# Editing an antibody Fv against a RelB/DinJ antitoxin

The target was a RelB/DinJ family antitoxin from a type II toxin-antitoxin system of Moraxellaceae.

Target sequence: MSTTNYNIRLDQELKDKAFSVLEGYGLTPSQAIKLFLHQVAETNSIPLSFDYQTMPSTNMLEDGDQ

Starting Fv, with heavy chain (HC) and light chain (LC) each numbered sequentially: VH: QVQLVQSGAEVKKPGSSVKVSCKASGGTLSLHRVHWVRQAPGQGLEWMGGILSVLDITDYNQRFKGRVTITADESTSTAYMELSSLRSEDTAVYYCARESLPFNGPGAPDYWGQGTLVTVSS VL: DIVMTQTPLSLSVTPGQPASISCRSSQSLVKKYVPTRLHWYLQKPGQSPQLLIYFVSNRASGVPDRFSGSGSGTDFTLKISRVEAEDVGVYYCMQQWKNRLTFGQGTKLEIK

Predicted starting complex, target first:
């Protein structure tokens, strides 16, 4: 098994917030990136939502049903 | 639709070991956390541990003090939980559950196996 | 370890009446930038647990709107506005801290 490195430059504010969110869900940033890349490689697709909002989409449906 | 199918009920003697399987049909397990949760008769739910197999990450409830081993076989989409040095207190139904990540689901265990009764008696 | 304490442990409710179940954590579940990972499950008789509410207040798919969750910090509540016969079972709160899960003791709901 061979391994390699790839370095990226991140805006500090983005890094601080995004990494805190990932670790709040029990993932180190490295683990989260590896999971994403595994899914990209397995599906030949980009598993991201490009229509995002300040709140999760499921909450909008809940608010409208009452 | 993903279904988690567990191995059949087992009767074991104290001091022995049991290995319960959890197979995904209609999906895979390797990119999801799979948790093991047990329920003794008339009791609540107790987390035993979990695995994220694509990254070889396992986490265990220390209450079991190394008696639990959780593994997975990616080629068969099957997770396993082995509990050793069985005691009568280990008599329980054992569940597997697959956690969906927040962008693909609720960010919590939402697919559960049917449960496997393990009875430990002399 | 975080301990989750549910009250009451048993409820007997007349159909059509409301029900309320409390869950208290031994320490605050608040984290910066992350929604509180507090969930509710229903285990109907003879069945596996099923997810009802995730992240405190979000209903899982297919869950009727008579179920609602609320709370923050250490105190959380599941409410059923009008109990129906199909709601019978044991209700569990559960929290996730990193990769670890902790359940409350369960609350058995019965029809009076």
């Amino acid at each position: 098994m061979s391994t390699t490195n790839y370095n990226i430059r991140l805006d500090q504010e983005l890094k601080d917030k995004a990494f805190s969110v990932l670790e709040g869900y029990g993932l180190t940033p490295s683990q989260a990136i590896k999971l994403f890349l595994h899914q990209v490689a397995e599906t030949n697709s980009i598993p991201l939502s490009f229509d995002y909002q300040t709140m999760p989409s499921t909450n909008m449906l809940e608010d409208g049903d009452q | 639709q993903v279904q988690l199918v567990q191995s059949g009920a087992e009767v074991k003697k104290p001091g022995s070991s049991v290995k319960v399987s959890c197979k995904a049909s209609g999906g895979t397990l390797s990119l999801h956390r799979v948790h093991w949760v047990r329920q003794a008769p008339g009791q609540g739910l107790e987390w035993m541990g979990g695995i994220l197999s694509v990254l070889d990450i396992t986490d265990y409830n220390q209450r079991f003090k190394g008696r639990v081993t959780i593994t997975a076989d990616e080629s068969t989409s099957t997770a396993y939980m082995e509990l050793s040095s069985l005691r009568s207190e280990d008599t329980a139904v054992y569940y597997c559950a697959r956690e969906s990540l927040p962008f693909n689901g609720p960010g919590a265990p939402d697919y559960w196996g049917q449960g496997t009764l393990v009875t430990v008696s002399s | 370890d975080i301990v989750m304490t549910q009250t009451p442990l048993s409820l007997s409710v007349t159909p059509g009446q409301p029900a309320s179940i409390s869950c208290r954590s031994s320490q605050s579940l608040v984290k910066k930038y992350v929604p509180t990972r507090l969930h509710w499950y229903l285990q109907k008789p003879g069945q596996s647990p099923q997810l009802l509410i995730y992240f405190v207040s979000n209903r899982a798919s297919g869950v009727p709107d008579r179920f609602s969750g609320s709370g923050s910090g250490t105190d959380f509540t599941l409410k059923i506005s009008r109990v129906e016969a199909e709601d019978v079972g044991v209700y569990y709160c559960m929290q996730q801290w990193k990769n670890r899960l902790t359940f409350g003791q369960g609350t058995k709901l019965e029809i009076k």

All structures and binding effects described here came from computation rather than experiment.

## 1. LC Val34Thr/Asn99Gln

LC Val34Thr/Asn99Gln, in CDR-L1 and CDR-L3, ranked about the same as the starting design. The edits added a hydroxyl and lengthened an amide, but neither Fv could be placed reliably on the target, so there were no contacts to compare. The starting design was kept.

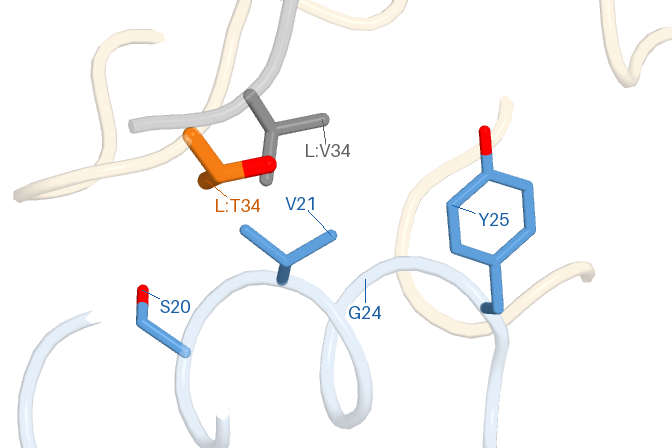
LC Val34Thr, with the old side chain in gray, the new one in orange, and target Ser20, Val21, Gly24 and Tyr25 in blue. Here and below, any dashes link polar atoms that lie close in one sampled model; the text counts only contacts that most of the models share.

## 2. HC Leu52Trp/Ile57Gly

HC Leu52Trp/Ile57Gly left predicted binding essentially unchanged. Adding a large ring at one CDR-H2 position and removing the side chain at another still gave no dependable binding geometry, and the mutant was set aside.

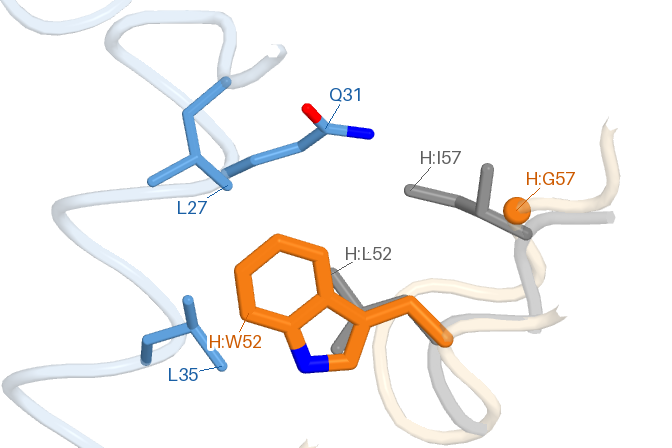
HC Leu52Trp/Ile57Gly with target Leu27, Gln31 and Leu35.

## 3. HC Val54Thr and LC Pro35Trp/Asn58Arg

Combining HC Val54Thr with LC Pro35Trp/Asn58Arg made the Fv about as likely to bind as before, by the model. Despite changes in CDR-H2, CDR-L1 and CDR-L2, its placement stayed uncertain. The starting sequence remained the best design so far.

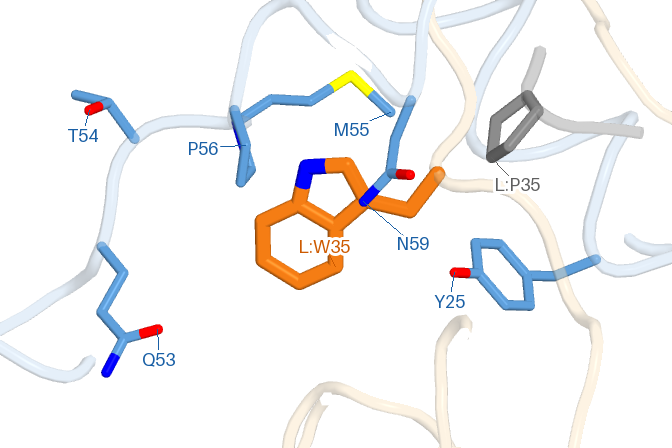
LC Pro35Trp with target residues including Tyr25, Met55 and Pro56.

## 4. LC Val30Asp/Val34Asn

LC Val30Asp/Val34Asn, both in CDR-L1, was predicted to boost binding, and a credible complex now emerged. LC Asn34 hydrogen-bonded to the side chain and backbone of target Ser20, while its own backbone bonded to that of target Thr58. LC Asp30 rested against the same threonine.

An asparagine amide can both donate and accept hydrogen bonds, and it reaches farther than the threonine hydroxyl of mutant 1. That plausibly suited target Ser20, although the edits were not tested separately. Both were carried forward.

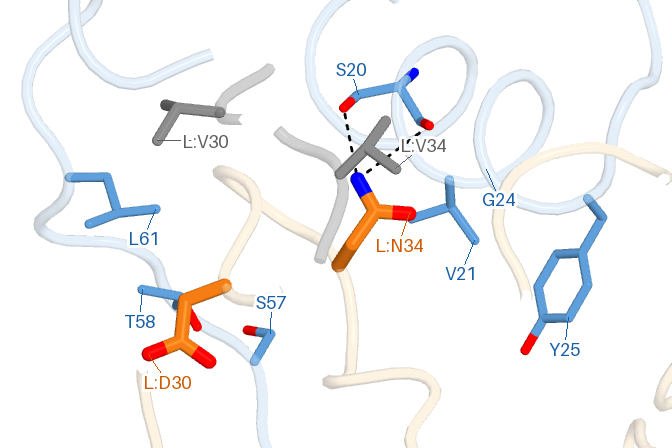
LC Val30Asp/Val34Asn with target residues including Ser20, Val21 and Thr58.

## 5. HC Leu52Val/Leu101Ile and LC Asn34Asp

With HC Leu52Val/Leu101Ile and LC Asn34Asp, the modelled interaction got weaker. The leucines had made only glancing contacts, HC Leu52 with target Leu27 and HC Leu101 with target Tyr25 and Leu35. Aspartate resembles asparagine in shape but lacks its side-chain hydrogen-bond donor, which may have mattered at target Ser20. The mutant could not be placed reliably, so this remained an inference, and the edits were dropped.

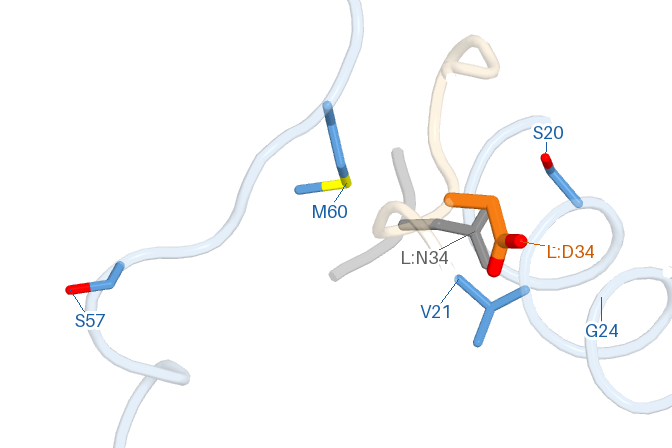
LC Asn34Asp with target residues including Ser20, Val21 and Gly24.

## 6. LC Lys32Glu/Asn34Val

LC Lys32Glu/Asn34Val ranked worse and was discarded. The backbone of LC Lys32 had joined LC Asn34 in hydrogen bonding to target Ser20, whereas the mutant had no well-defined position on the target. Valine could not supply the amide's bonds, but the charge reversal at LC position 32 might also have contributed.

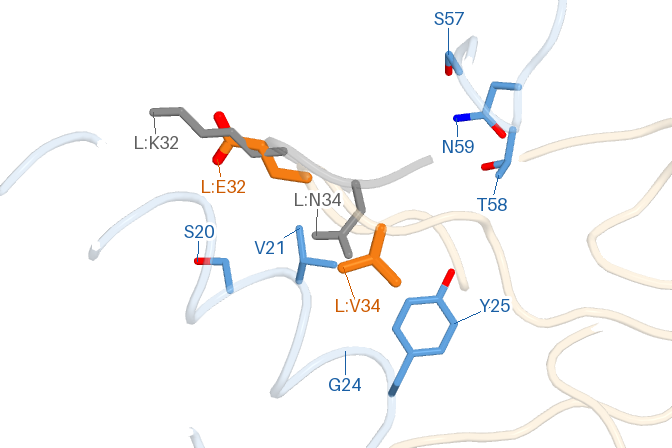
LC Lys32Glu/Asn34Val with target residues including Ser20, Val21 and Thr58.

## 7. LC Asn34Thr/Arg37Val

The LC Asn34Thr/Arg37Val mutant was predicted to bind far more weakly. In the best design so far, LC Arg37 of CDR-L1 hydrogen-bonded to the backbone of target Val21 and lay against Gly24 and Tyr25. The short, branched replacements may have failed to reach the target helix around Ser20, but no trustworthy complex was available to check this. Neither edit was kept.

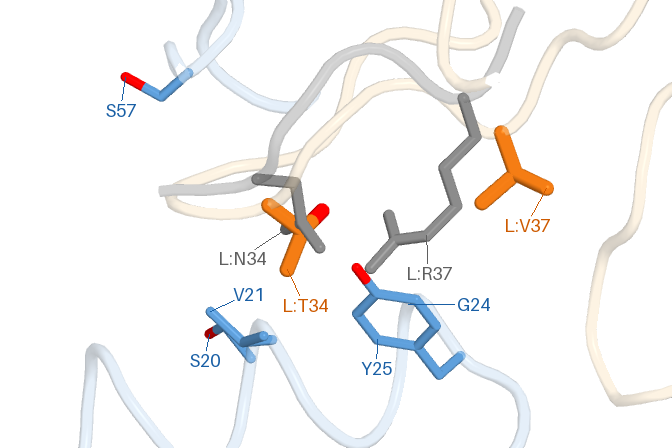
LC Asn34Thr/Arg37Val with target residues including Ser20, Val21, Gly24 and Tyr25.

## 8. HC Arg33His/Phe103Thr

HC Arg33His/Phe103Thr was predicted to diminish binding. HC Arg33 in CDR-H1 had hydrogen-bonded to the backbone of target Tyr25, and HC Phe103 in CDR-H3 had grazed target Gln39 and Pro47. The mutant's orientation was uncertain, and it was rejected. Losing arginine's reach, phenylalanine's nonpolar surface or both could have been responsible.

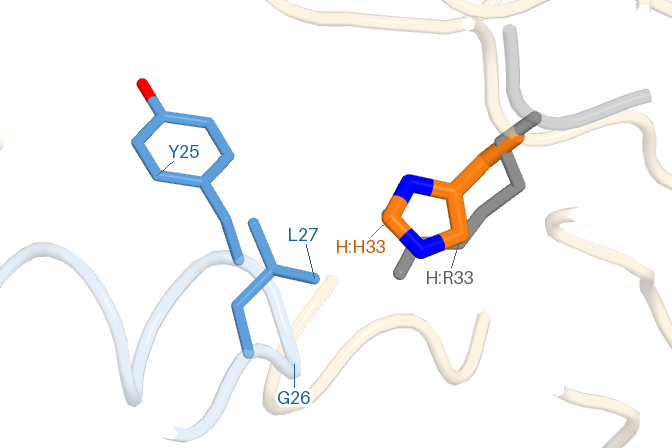
HC Arg33His with target Tyr25, Gly26 and Leu27.

## 9. HC Leu101Phe/Phe103Asn and LC Arg37Asn

HC Leu101Phe/Phe103Asn with LC Arg37Asn was less likely to bind, by the model. These edits replaced lightly engaged CDR-H3 residues along with the LC arginine that contacted target Val21, Gly24 and Tyr25. No reliable geometry emerged to show which change mattered, and mutant 4 remained the best design so far.

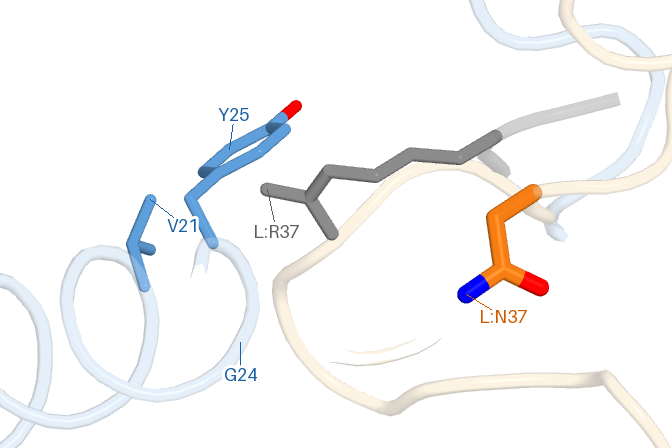
LC Arg37Asn with target Val21, Gly24 and Tyr25.

## 10. HC Leu101Asn and LC Lys31Tyr

The modelled interaction got stronger with HC Leu101Asn and LC Lys31Tyr. Where the leucine had only brushed target Tyr25 and Leu35, HC Asn101 formed a hydrogen bond with target Gln39. Packing also grew elsewhere: HC Phe103 settled against target Leu35 and Phe36, and HC Leu31 against target Glu42. LC Tyr31 made no lasting contact, giving up the lysine's faint touch on target Thr58.

The contacts suggested that an amide with a polar partner served better than an underused hydrophobic group, though an indirect effect of the tyrosine could not be excluded. Both edits were carried forward.

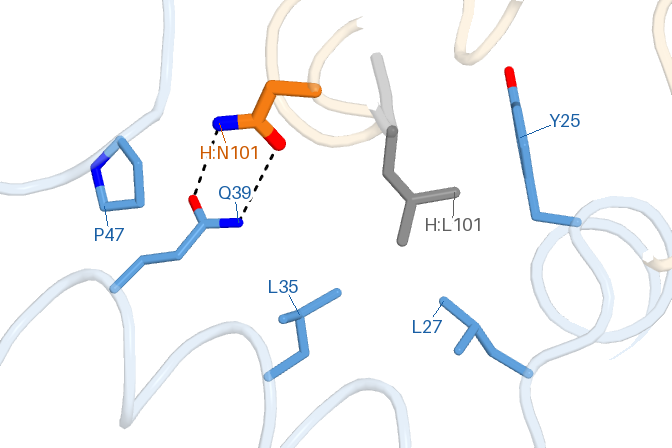
HC Leu101Asn with target residues including Tyr25, Leu35 and Gln39.

## 11. HC Leu31Phe and LC Tyr33Phe

HC Leu31Phe with LC Tyr33Phe ranked worse than mutant 10 and was not retained. HC Phe31 in CDR-H1 kept the leucine's contacts with target His38, Gln39 and Glu42 and added Leu35. LC Phe33, like the tyrosine, lay against target Asp16, Lys17 and Ser20.

However, the Fv shifted. HC Asn101 lost its bond to target Gln39, HC Leu52 left target Leu35, and HC Phe103 left target Phe36. A local gain in contact apparently came at a greater cost elsewhere.

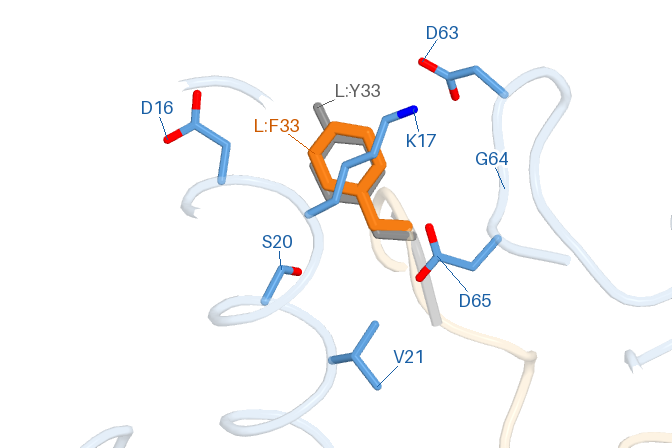
LC Tyr33Phe with target residues including Asp16, Lys17 and Ser20.

## 12. LC Tyr33Phe/Asn34Pro

LC Tyr33Phe/Asn34Pro was predicted to diminish binding sharply. LC Pro34 sat against target Val21 and Gly24 without the bonds to Ser20, and LC Phe33 lost target Asp16. The hydrogen bonds from LC Lys32 to target Ser20 and from LC Arg37 to target Val21 also disappeared, although LC Lys98 gained contact with target Gly26. Proline has no hydrogen-bond donor and constrains the backbone, so it may have disturbed the whole loop. The mutant was dropped.

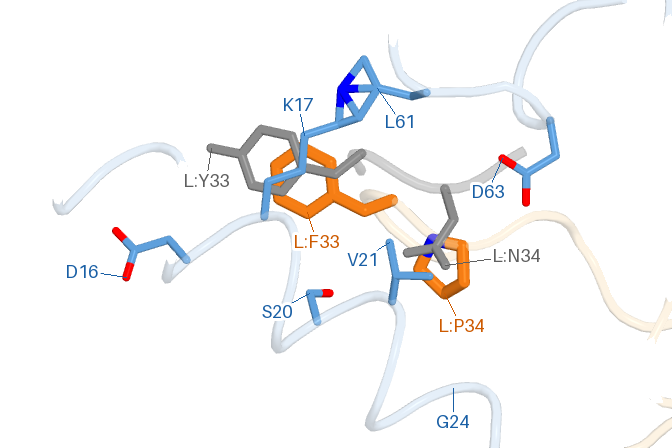
LC Tyr33Phe/Asn34Pro with target residues including Lys17, Ser20, Val21 and Gly24.

## 13. LC Tyr33Arg/Asn34His

LC Tyr33Arg/Asn34His ranked far worse than the best design so far. LC Arg33 kept only target Lys17 among the tyrosine's partners, bringing like charges together. LC His34 touched target Val21 and Gly24 but did not bond to Ser20. The Fv moved, LC Lys32 and Arg37 again lost their hydrogen bonds, and HC Phe103 parted from target Gln39. Repulsion and the broken polar network probably both contributed, and neither edit was kept.

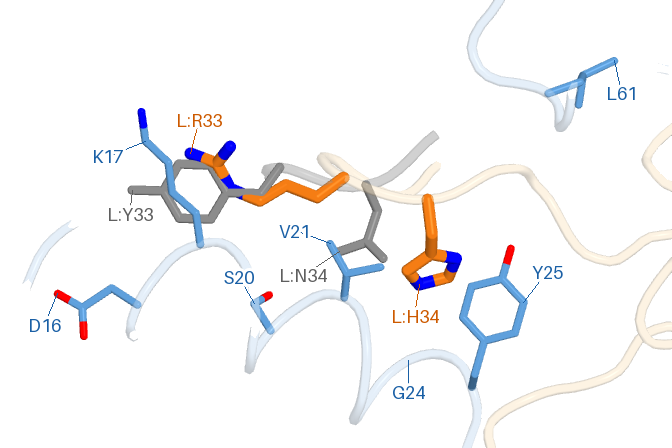
LC Tyr33Arg/Asn34His with target residues including Asp16, Lys17, Ser20 and Val21.

## 14. HC Asn104Ile and LC Pro35Arg/Arg37Leu

The mutant carrying HC Asn104Ile and LC Pro35Arg/Arg37Leu was predicted to bind more tightly. In CDR-H3, HC Asn104 had bonded to the backbone of target Pro47 and touched Leu48. Isoleucine nestled against both, a reasonable match for these nonpolar residues. The Fv shifted, and HC Arg33 gained contact with target Leu27.

The LC, meanwhile, gave up contacts. LC Arg35 had no consistent partner, whereas the proline had skimmed target Tyr25 and Pro56. LC Leu37 only grazed target Gly24, and LC Lys98 lost its packing and salt bridge with target Glu23. LC Arg37 was therefore dispensable in this combination. Better nonpolar packing may have outweighed these losses, but no single edit could be credited. All three were carried forward.

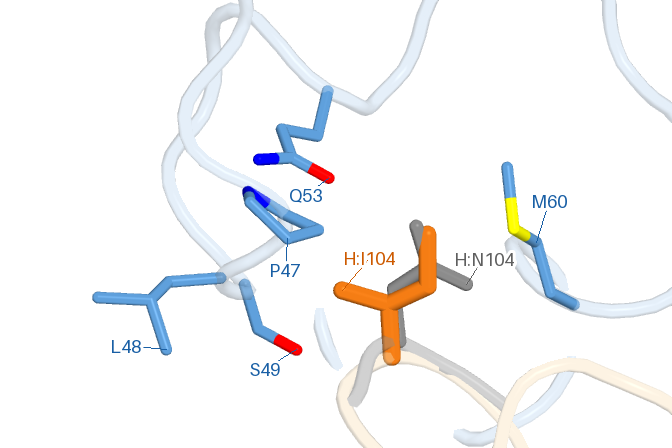
HC Asn104Ile, with the old binder laid onto the new pose, and target residues including Pro47, Leu48 and Ser49.

## 15. HC Ile104Gly/Pro106Arg

HC Ile104Gly/Pro106Arg weakened the modelled interaction and was rejected. HC Gly104 gave up the packing against target Pro47 and Leu48 for a marginal contact with Ser49. HC Arg106, replacing a proline with no regular partner, just reached target Tyr25, while HC Pro102 lost its contact with that ring. Reduced nonpolar surface and a more flexible CDR-H3 were both plausible causes.

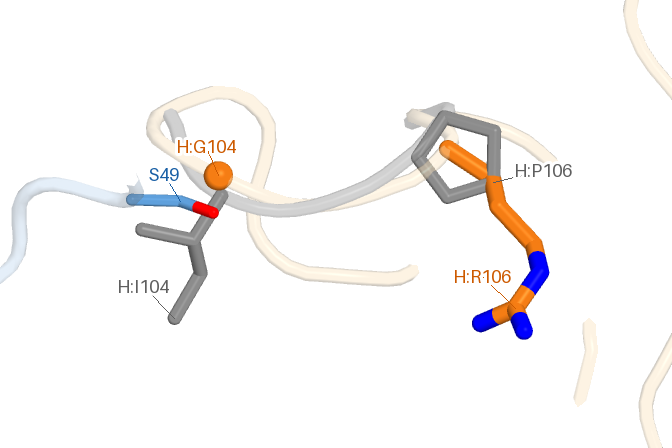
HC Ile104Gly/Pro106Arg, with the old binder laid onto the new pose, and target Ser49.

## The final design and what the predictions favored

Mutant 14 was the best design overall. It carried HC Leu101Asn/Asn104Ile and LC Val30Asp/Lys31Tyr/Val34Asn/Pro35Arg/Arg37Leu and ranked far better than the start, with an interface predicted at moderate confidence.

Final sequence: VH: QVQLVQSGAEVKKPGSSVKVSCKASGGTLSLHRVHWVRQAPGQGLEWMGGILSVLDITDYNQRFKGRVTITADESTSTAYMELSSLRSEDTAVYYCARESNPFIGPGAPDYWGQGTLVTVSS VL: DIVMTQTPLSLSVTPGQPASISCRSSQSLDYKYNRTLLHWYLQKPGQSPQLLIYFVSNRASGVPDRFSGSGSGTDFTLKISRVEAEDVGVYYCMQQWKNRLTFGQGTKLEIK

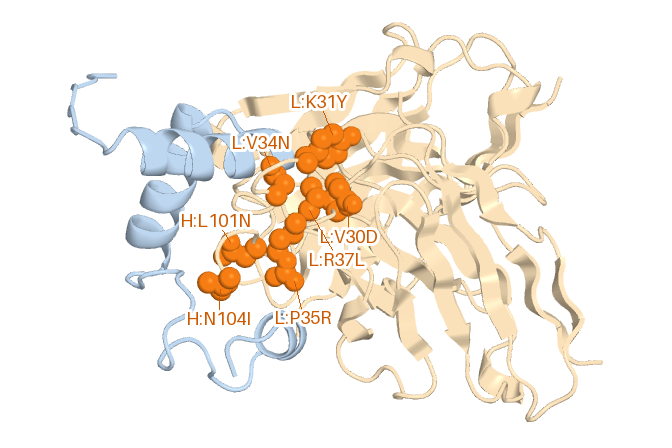
The final complex, with the target in pale blue, the binder in pale orange and side chains that differ from the start as orange spheres.

On the LC, the predictions favored hydrogen bonds to target Ser20 from Asn34 and the backbone of Lys32, with the aromatic Tyr33 lying across target Asp16, Lys17 and Ser20. LC Trp97 and the backbone of LC Lys98 met target Gly24.

On the HC, they favored polar groups with specific partners: Asn101 for target Gln39, and the long Arg33 for the backbone of target Tyr25 and Gly26. Nonpolar side chains supplied the rest, with HC Pro102 on target Tyr25, HC Phe103 on target Leu35, Phe36 and Gln39, and HC Ile104 on target Pro47 and Leu48. HC Leu31, Leu52, Val54, Leu55 and Ile57 lined the target helix from Gln31 to Glu42.

Because every mutant combined edits, the cautions were tentative. The predictions argued against replacing LC Asn34, placing a positive charge beside target Lys17, shrinking HC Arg33, Phe103 or Ile104, and adding bulk at HC position 31.